Shaping a minibinder against a Bacteroidales tyrosine kinase

The target was a tyrosine protein kinase from Bacteroidales, possibly a single domain of it, with this sequence: MYKRLINPKYTHLTSFLEKLPDVFETSGETIYTGRNLIKVFEVEGLTVNVKRYGVPLLINRFAYTFFRKPKGFRAYTYPYILAERGINTPEPIAYMEERSMGLIKYSYFVSIQSPYKSFLYEIGNMEVDEIKEFTKAFALFTSDMHKKDVYHKDYSPGNILCGKKDGEYDFCLVDINRMEFGPVNVEKGCANFARLWGQPSFFRYLAKVYADDRDADVNECIEWVMHYRKKFWKYYSGKYKVRYNLKFD

The 65-residue minibinder started as: SLMKRIVKELIKQFKTVYEKGIDDDGEDYDNAEFILNFLKKYKKENKDVDKDLIDLIEFIKKHFF

The two are predicted to dock like this:
């Protein structure tokens, strides 16, 4: 049995969506294999991203039965909130879930494939003088998001796609099912940068631009940004190999 | 009872998640919080609370929070 939500803008894709669960294993181009399977399809002139969520473990199924909507449902519904606030994320096409005996099995989130790229992985070893205009644009984007009561709980290079629109830097957020909606104070906002790759010069300039735009103390924001970055990367480097030249000062 | 069966199954599932590593996307932490709050409320509202429920609540508090 299927539950299906379809964006009214994309009702012309209904035939594709109805067949998708049956053909998903044998069609499309795989771009990620893991707990979830992500494929790209070309459909009626559109490049479409399909994320299939695996069957949840019992604790997650229990939570989704009684307390909250599944990851894929939130992935479909949160983009409408972001669009209302003018925050860029891939346009949702559909959410579908398979059930057997009332229990959720596979579920699918279907969206427009963003042409933007994960540039934030490329800046890990750069100094801020090489990327000053980019850094300013990114800090202002993040400040705007926080002023609009949006906090991305998984704000890492893979989830912040970068490109250009009309000659200006533009950003597109993905993996948004854990987003929080509500006031973001300046210290919490400064902590949002902790998982990013980059050299100290990048983070100090980022913090300055962020502080100025939030009407906050620059030195205090630099201290918060550097503190939370140090906390995360000390933890991370103790468990995993760091894939850029990590420096704390 | 049904609740006793649910609690025994949740004990198994929480131990499995903890032993295999909690998911990096944080979803397991979020869901554990919702379940913990439900279990605490059930414990508070019910007189015939067994040791398995108490142990489950403490396990979640200790290892997920």
């Amino acid at each position: 049995m299927y539950k299906r939500l379809i964006n009214p803008k994309y009702t012309h894709l209904t035939s594709f969506l109805e067949k998708l669960p049956d053909v998903f294993e044998t069609s499309g181009e795989t771009i990620y294999t893991g707990r979830n399977l992500i494929k790209v399809f070309e459909v009626e002139g559109l490049t479409v991203n399909v994320k299939r969520y695996g069957v949840p473990l019992l604790i997650n199924r229990f939570a989704y039965t009684f307390f909250r909507k599944p990851k894929g449902f939130r992935a479909y519904t949160y983009p409408y909130i972001l669009a209302e606030r003018g925050i860029n994320t891939p346009e949702p096409i559909a959410y579908m879930e398979e059930r057997s005996m009332g229990l959720i099995k596979y579920s699918y989130f279907v969206s427009i494939q963003s042409p933007y790229k994960s540039f934030l992985y490329e800046i890990g070893n750069m100094e801020v003088d090489e990327i000053k205009e980019f850094t300013k644009a990114f800090a202002l984007f993040t400040s705007d998001m926080h002023k609009k009561d949006v906090y991305h709980k998984d704000y890492s290079p893979g989830n912040i796609l970068c490109g250009k629109k009309d000659g200006e830097y533009d950003f597109c957020l993905v993996d948004i099912n854990r987003m929080e909606f509500g006031p973001v104070n300046v210290e919490k906002g400064c902590a949002n940068f902790a998982r990013l790759w980059g050299q100290p010069s990048f983070f100090r300039y980022l913090a300055k631009v962020y502080a100025d735009d939030r009407d906050a103390d620059v030195n205090e924001c630099i201290e918060w940004v550097m503190h939370y970055r140090k906390k995360f990367w000390k933890y991370y480097s103790g468990k995993y190999k760091v894939r850029y030249n990590l420096k704390f000062d | 009872s049904l609740m006793k069966r649910i609690v025994k199954e949740l004990i198994k599932q929480f131990k499995t998640v903890y032993e295999k590593g909690i998911d990096d996307d944080g979803e397991d932490y979020d869901n554990a919080e919702f379940i913990l709050n439900f279990l605490k409320k059930y414990k508070k509202e019910n007189k015939d609370v067994d040791k398995d429920l108490i142990d489950l609540i403490e396990f979640i508090k200790k290892h997920f929070f």

The site on the kinase combined a hydrophobic patch (L57, L58, I59, F62, A63 and F67) with polar N60, Y64 and N177 and the basic residues R35, R68, K71, R74, K153 and R178. All structures and outcomes here were computed, and none was tested experimentally. Each candidate was made from the best design so far, called the template.

The first candidate carried F38W, and there was reason to expect much stronger binding. The starting design had no reliable placement on the kinase, whereas W38, in the binder's second helix, rested against target F62 and F67. The broader ring probably covered this aromatic pair better. This candidate became the template.

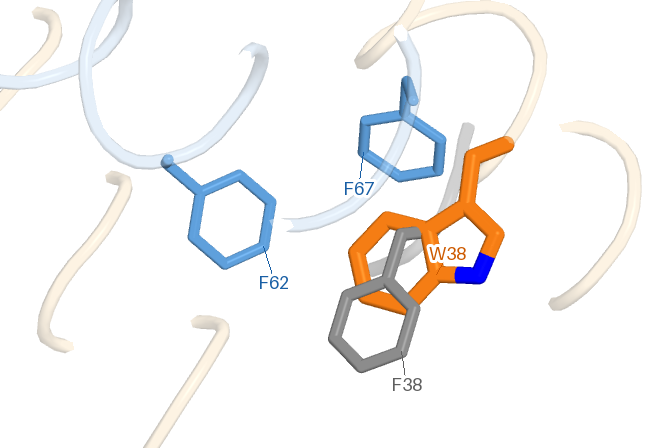
F38W beside target F62 and F67, with the old side chain gray, the new one orange and target residues blue. Each close-up shows one of several predicted models, with close polar atoms joined by dashes; the text follows the consensus of the predictions, so the two can differ.

Together, D24L and E27D kept predicted binding about steady. In the binder's loop, L24 gave up salt bridges to target R35 and K71, but binder D28 and D25 picked them up, perhaps compensating. The shorter D27 still paired with target R68 and R74, though it lost a hydrogen bond to N177. Neither mutation was kept.

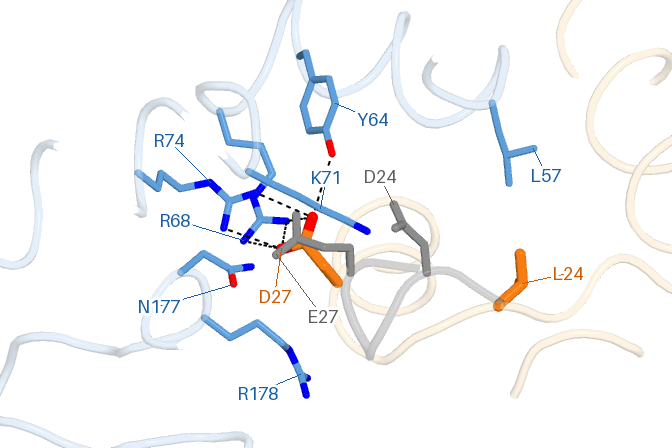
D24L and E27D with target L57, R68, K71 and R74.

Carrying D30E, the binder was essentially unchanged in modelled binding. The longer acid retained salt bridges to target K153 and R178 and also reached R68. That extra pairing brought no clear benefit, so D30 stayed.

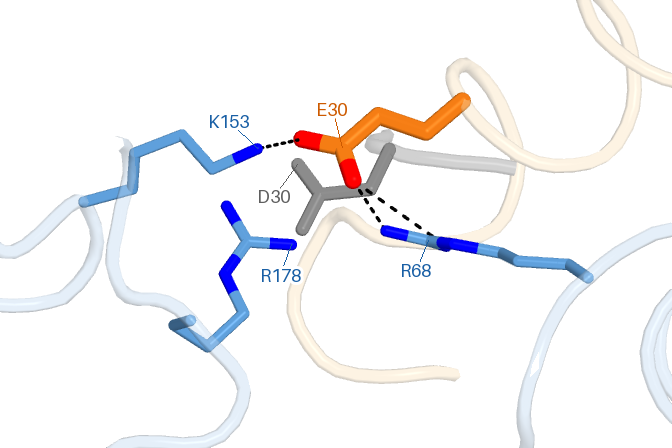
D30E with target R68, K153 and R178.

I35V was expected to make binding much weaker. In the template, I35 in the second helix nestled against target I59, F62 and F67. Valine is one carbon smaller and may have left that space underfilled, and the candidate had no dependable binding geometry.

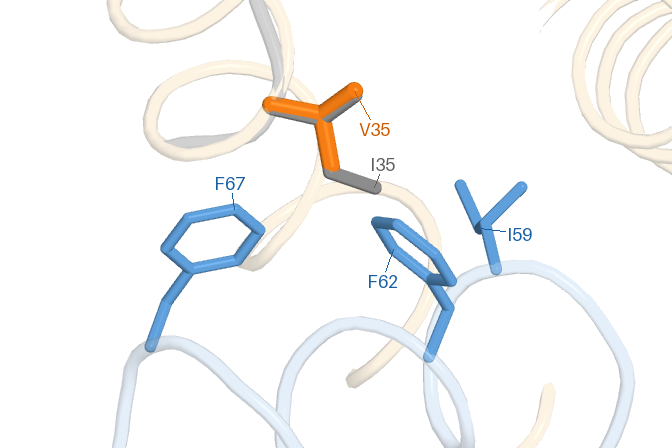
I35V laid onto the template's pose, with target I59, F62 and F67.

In the first helix, Q13I with F14K sharply lowered predicted binding. Binder Q13 had touched target L58 and hydrogen-bonded to the backbone of I59, while F14 leaned on I59. Isoleucine cannot make that side-chain bond, and lysine brings charge to a greasy surface, so either could explain why no convincing complex emerged.

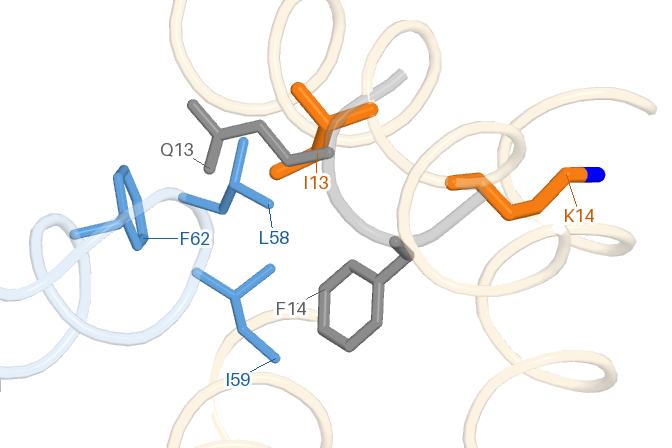
Q13I and F14K laid onto the template's pose, with target L58, I59 and F62.

With I35L, computed binding was severely impaired relative to the template. The fit against target I59, F62 and F67 could no longer be established. Leucine matches isoleucine in size but branches differently, suggesting that shape mattered here as well as volume.

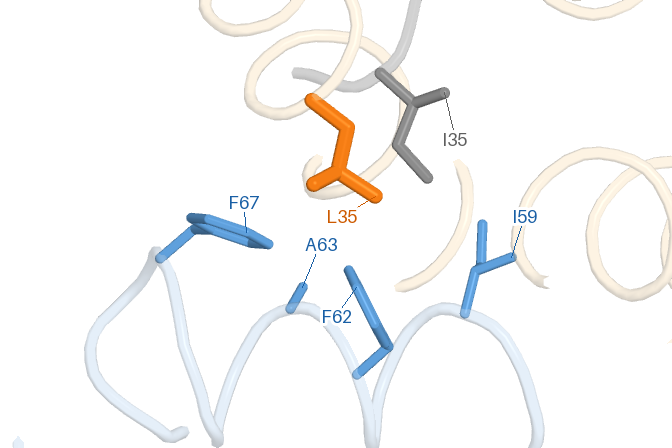
I35L among target I59, F62, A63 and F67.

There was reason to expect that A32F and F34L together strengthened binding. Binder A32 had only grazed target I59, and the larger F32 packed against it, while L34 preserved the contacts with target F67 and R68. Fuller coverage of I59 was a plausible cause, although neither mutation was tried alone and nearby contacts also shifted. Both entered the template.

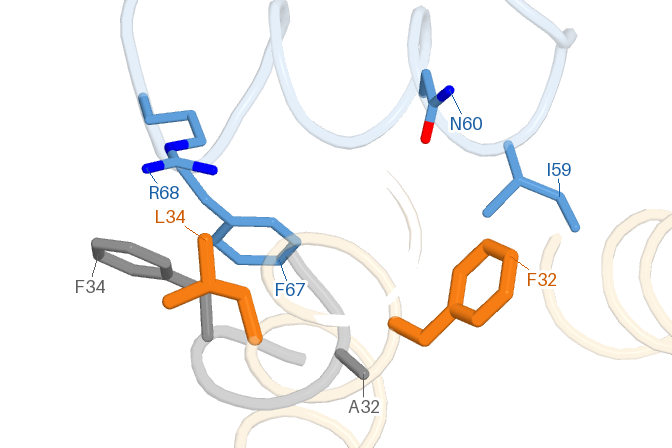
A32F and F34L with target I59, N60, F67 and R68.

N31W lowered modelled binding steeply. Binder N31 had hydrogen-bonded to target N60, Y64 and R68 while sitting against A63. Tryptophan probably could neither fit that space nor reproduce those bonds, and the binder's placement became uncertain.

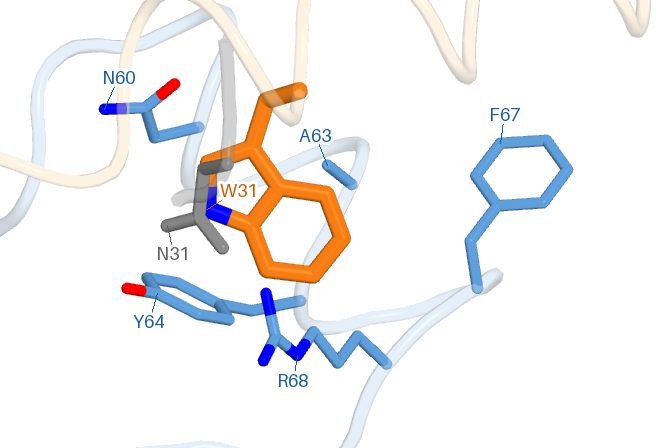
N31W with target N60, A63, Y64 and R68.

Carrying E27W and W38A, the binder was predicted to bind far less well, with no settled orientation. Its E27 had formed salt bridges to target R68 and R74 and hydrogen bonds to Y64 and N177, while W38 had covered target F62 and F67. The charge and the aromatic cover went at once, so their shares could not be separated.

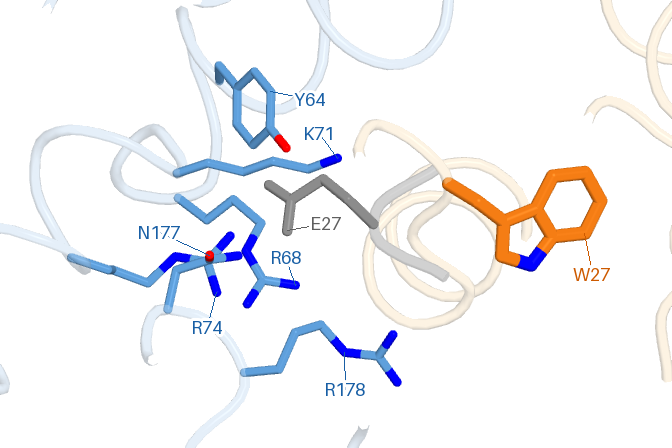
E27W with target Y64, R68, R74 and N177.

The pair E27D and F32I was expected to weaken binding. Yet D27 kept all the glutamate's partners, and I32 still lay against target I59. The contacts did not explain the decline, and the template stood.

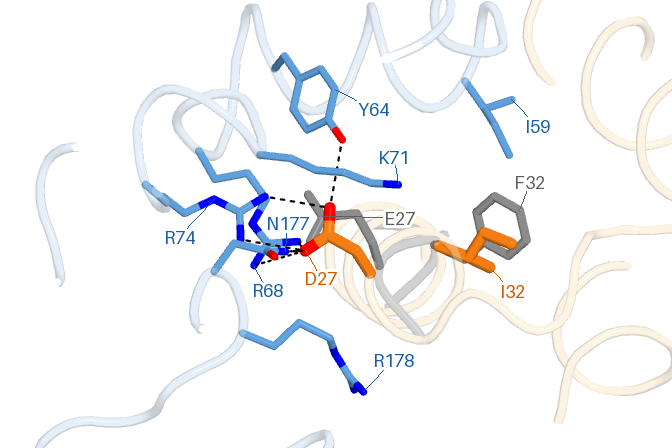
E27D and F32I with target I59, Y64, R68 and R74.

Here E27Q and D30G greatly reduced computed binding, leaving no trustworthy pose. They removed the acids that had paired with target R68 and R74, and with K153 and R178, respectively. Lost charge complementarity was a likely cause, and glycine may also have loosened the second helix.

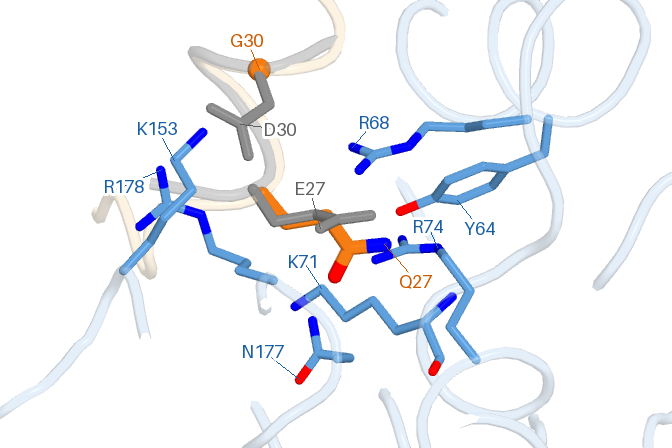
E27Q and D30G laid onto the template's pose, with target R68, R74, K153 and R178.

With D24E, predicted binding was about level with the template's. In this template, loop residue D24 hydrogen-bonded to target Y235 and Y240 and formed a salt bridge with K239. Glutamate did the same, adding some packing on Y240, and was not carried forward.

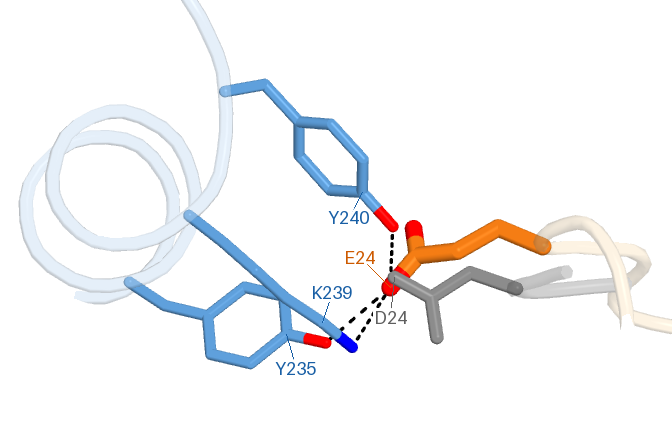
D24E with target Y235, K239 and Y240.

For L10Y, there was reason to expect much weaker binding. In the first helix, L10 had rested on target F62, and tyrosine reached both F62 and I59. However, binder I35 lost touch with target F62, V17 with I59, and D28 with R35. The bulkier, more polar ring may have disturbed the surrounding fit.

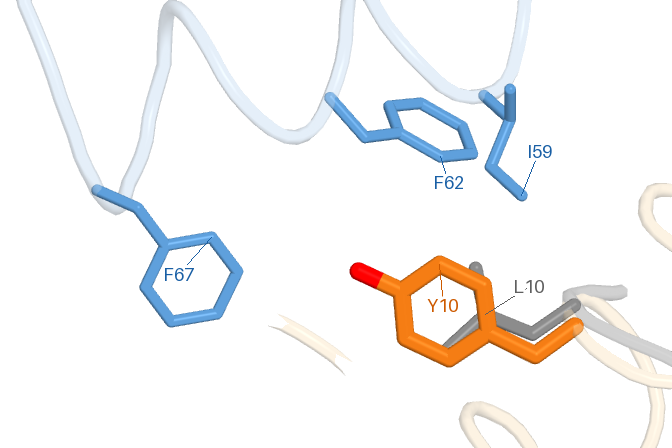
L10Y with target I59, F62 and F67.

Combining E27M with I35M cut modelled binding heavily, and no clear docking arrangement remained. Methionine lacks the charge with which E27 had engaged target R68 and R74. At binder position 35, its flexible chain may have been a poor substitute for isoleucine against target F62 and F67.

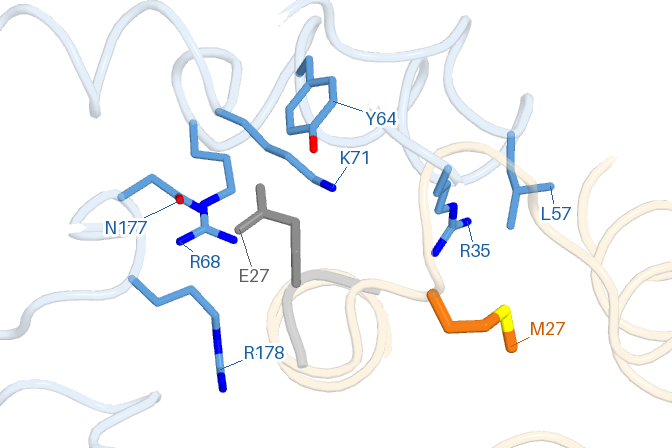
E27M laid onto the template's pose, with target Y64, R68, K71 and N177.

Bearing E27W and N31F, the binder was strongly impaired in predicted binding and could not be placed reliably. Both original side chains had made polar contacts with target Y64 and R68. Large aromatic rings probably crowded this region while dismantling its hydrogen bonds.

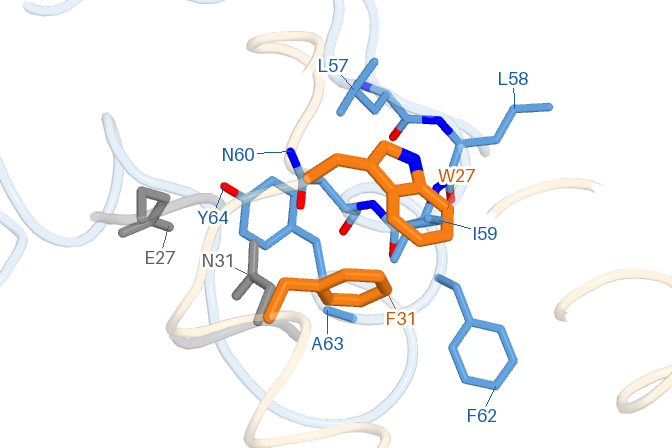
E27W and N31F laid onto the template's pose, with target N60, A63 and Y64.

G26W together with W38V was expected to make binding far weaker. Binder G26 had just brushed target R178, where tryptophan may have lacked room, and valine offered much less surface than W38 for target F62 and F67. The modelled complex was too uncertain to show which mattered more.

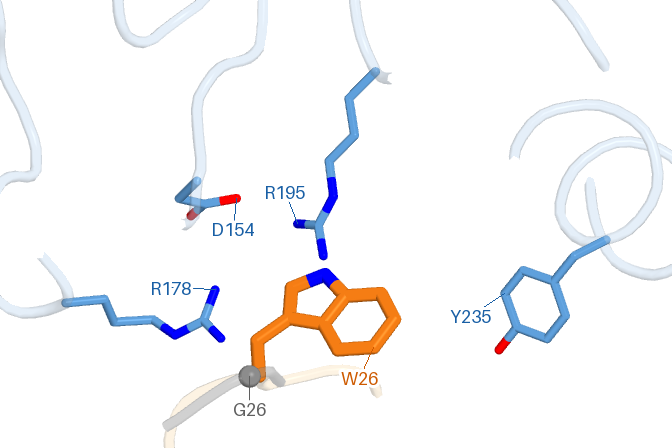
G26W with target D154, R178, R195 and Y235.

D24T with D30W lowered computed binding by a wide margin. T24 made no lasting contact with the kinase, and W30 exchanged salt bridges to target K153 and R178 for packing on R68. Binder D25 and D28 lost salt bridges too, so the cost plausibly came from reduced charge pairing.

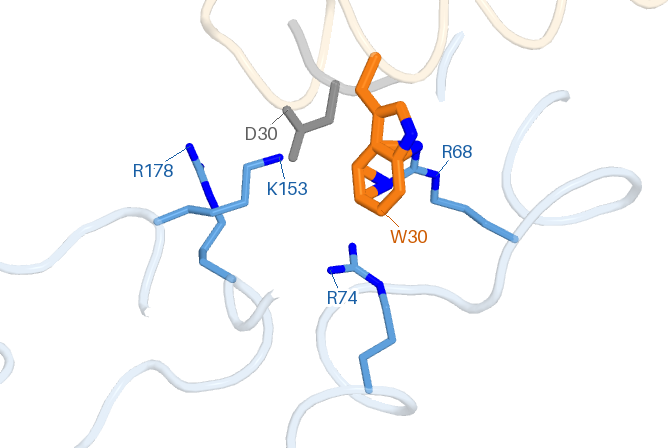
D30W with target R68, R74, K153 and R178.

Carrying I11T and D24L, the binder was much improved in predicted binding, and it became the template. Position 11, in the first helix, had no persistent target contact before or after. L24 abandoned target Y235, K239 and Y240 and only skimmed R35 and L57, while binder N31 gained packing against target N60 and Y64. These shifts did not readily explain so large a gain, and neither mutation could be credited alone.

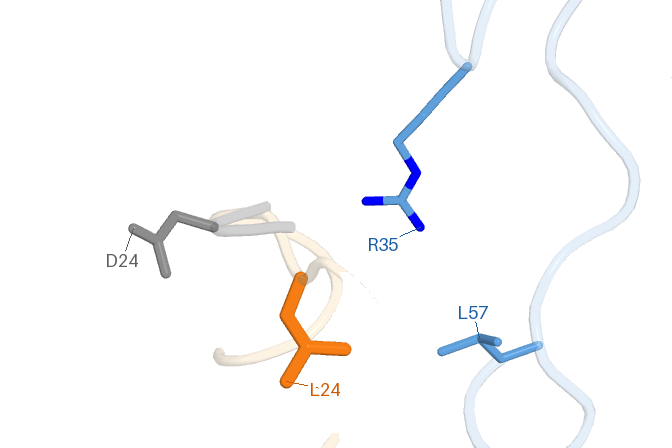
D24L with target R35 and L57, the old binder laid onto the new pose.

That candidate was the best overall, predicted to bind far better than the start. It carried I11T, D24L, A32F, F34L and F38W: SLMKRIVKELTKQFKTVYEKGIDLDGEDYDNFELILNWLKKYKKENKDVDKDLIDLIEFIKKHFF

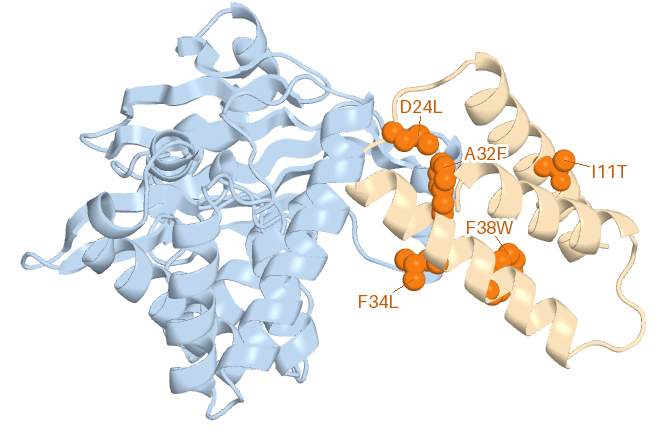
The final complex, with the target pale blue, the binder pale orange and side chains that differ from the start as orange spheres.

The predictions favored a closely fitted hydrophobic face over target I59, F62 and F67. On the binder, that meant tryptophan at 38, isoleucine at 35 and leucine at 10, supported by I6, Q13, F14 and the jointly introduced F32 and L34. Beside it, they favored a small hydrogen-bonding residue, N31, and acids facing the kinase's basic residues: E27 for R68 and R74, D30 or an equivalent glutamate for K153 and R178, and D25 and D28 around R35. Binder position 24 did not need an acid, and leucine there did best alongside T11.

The models disfavored valine or leucine at 35, tyrosine at 10 and aromatic rings at 31. They also disfavored every combination that shrank W38, removed the charge at 27 or 30, or replaced Q13 and F14.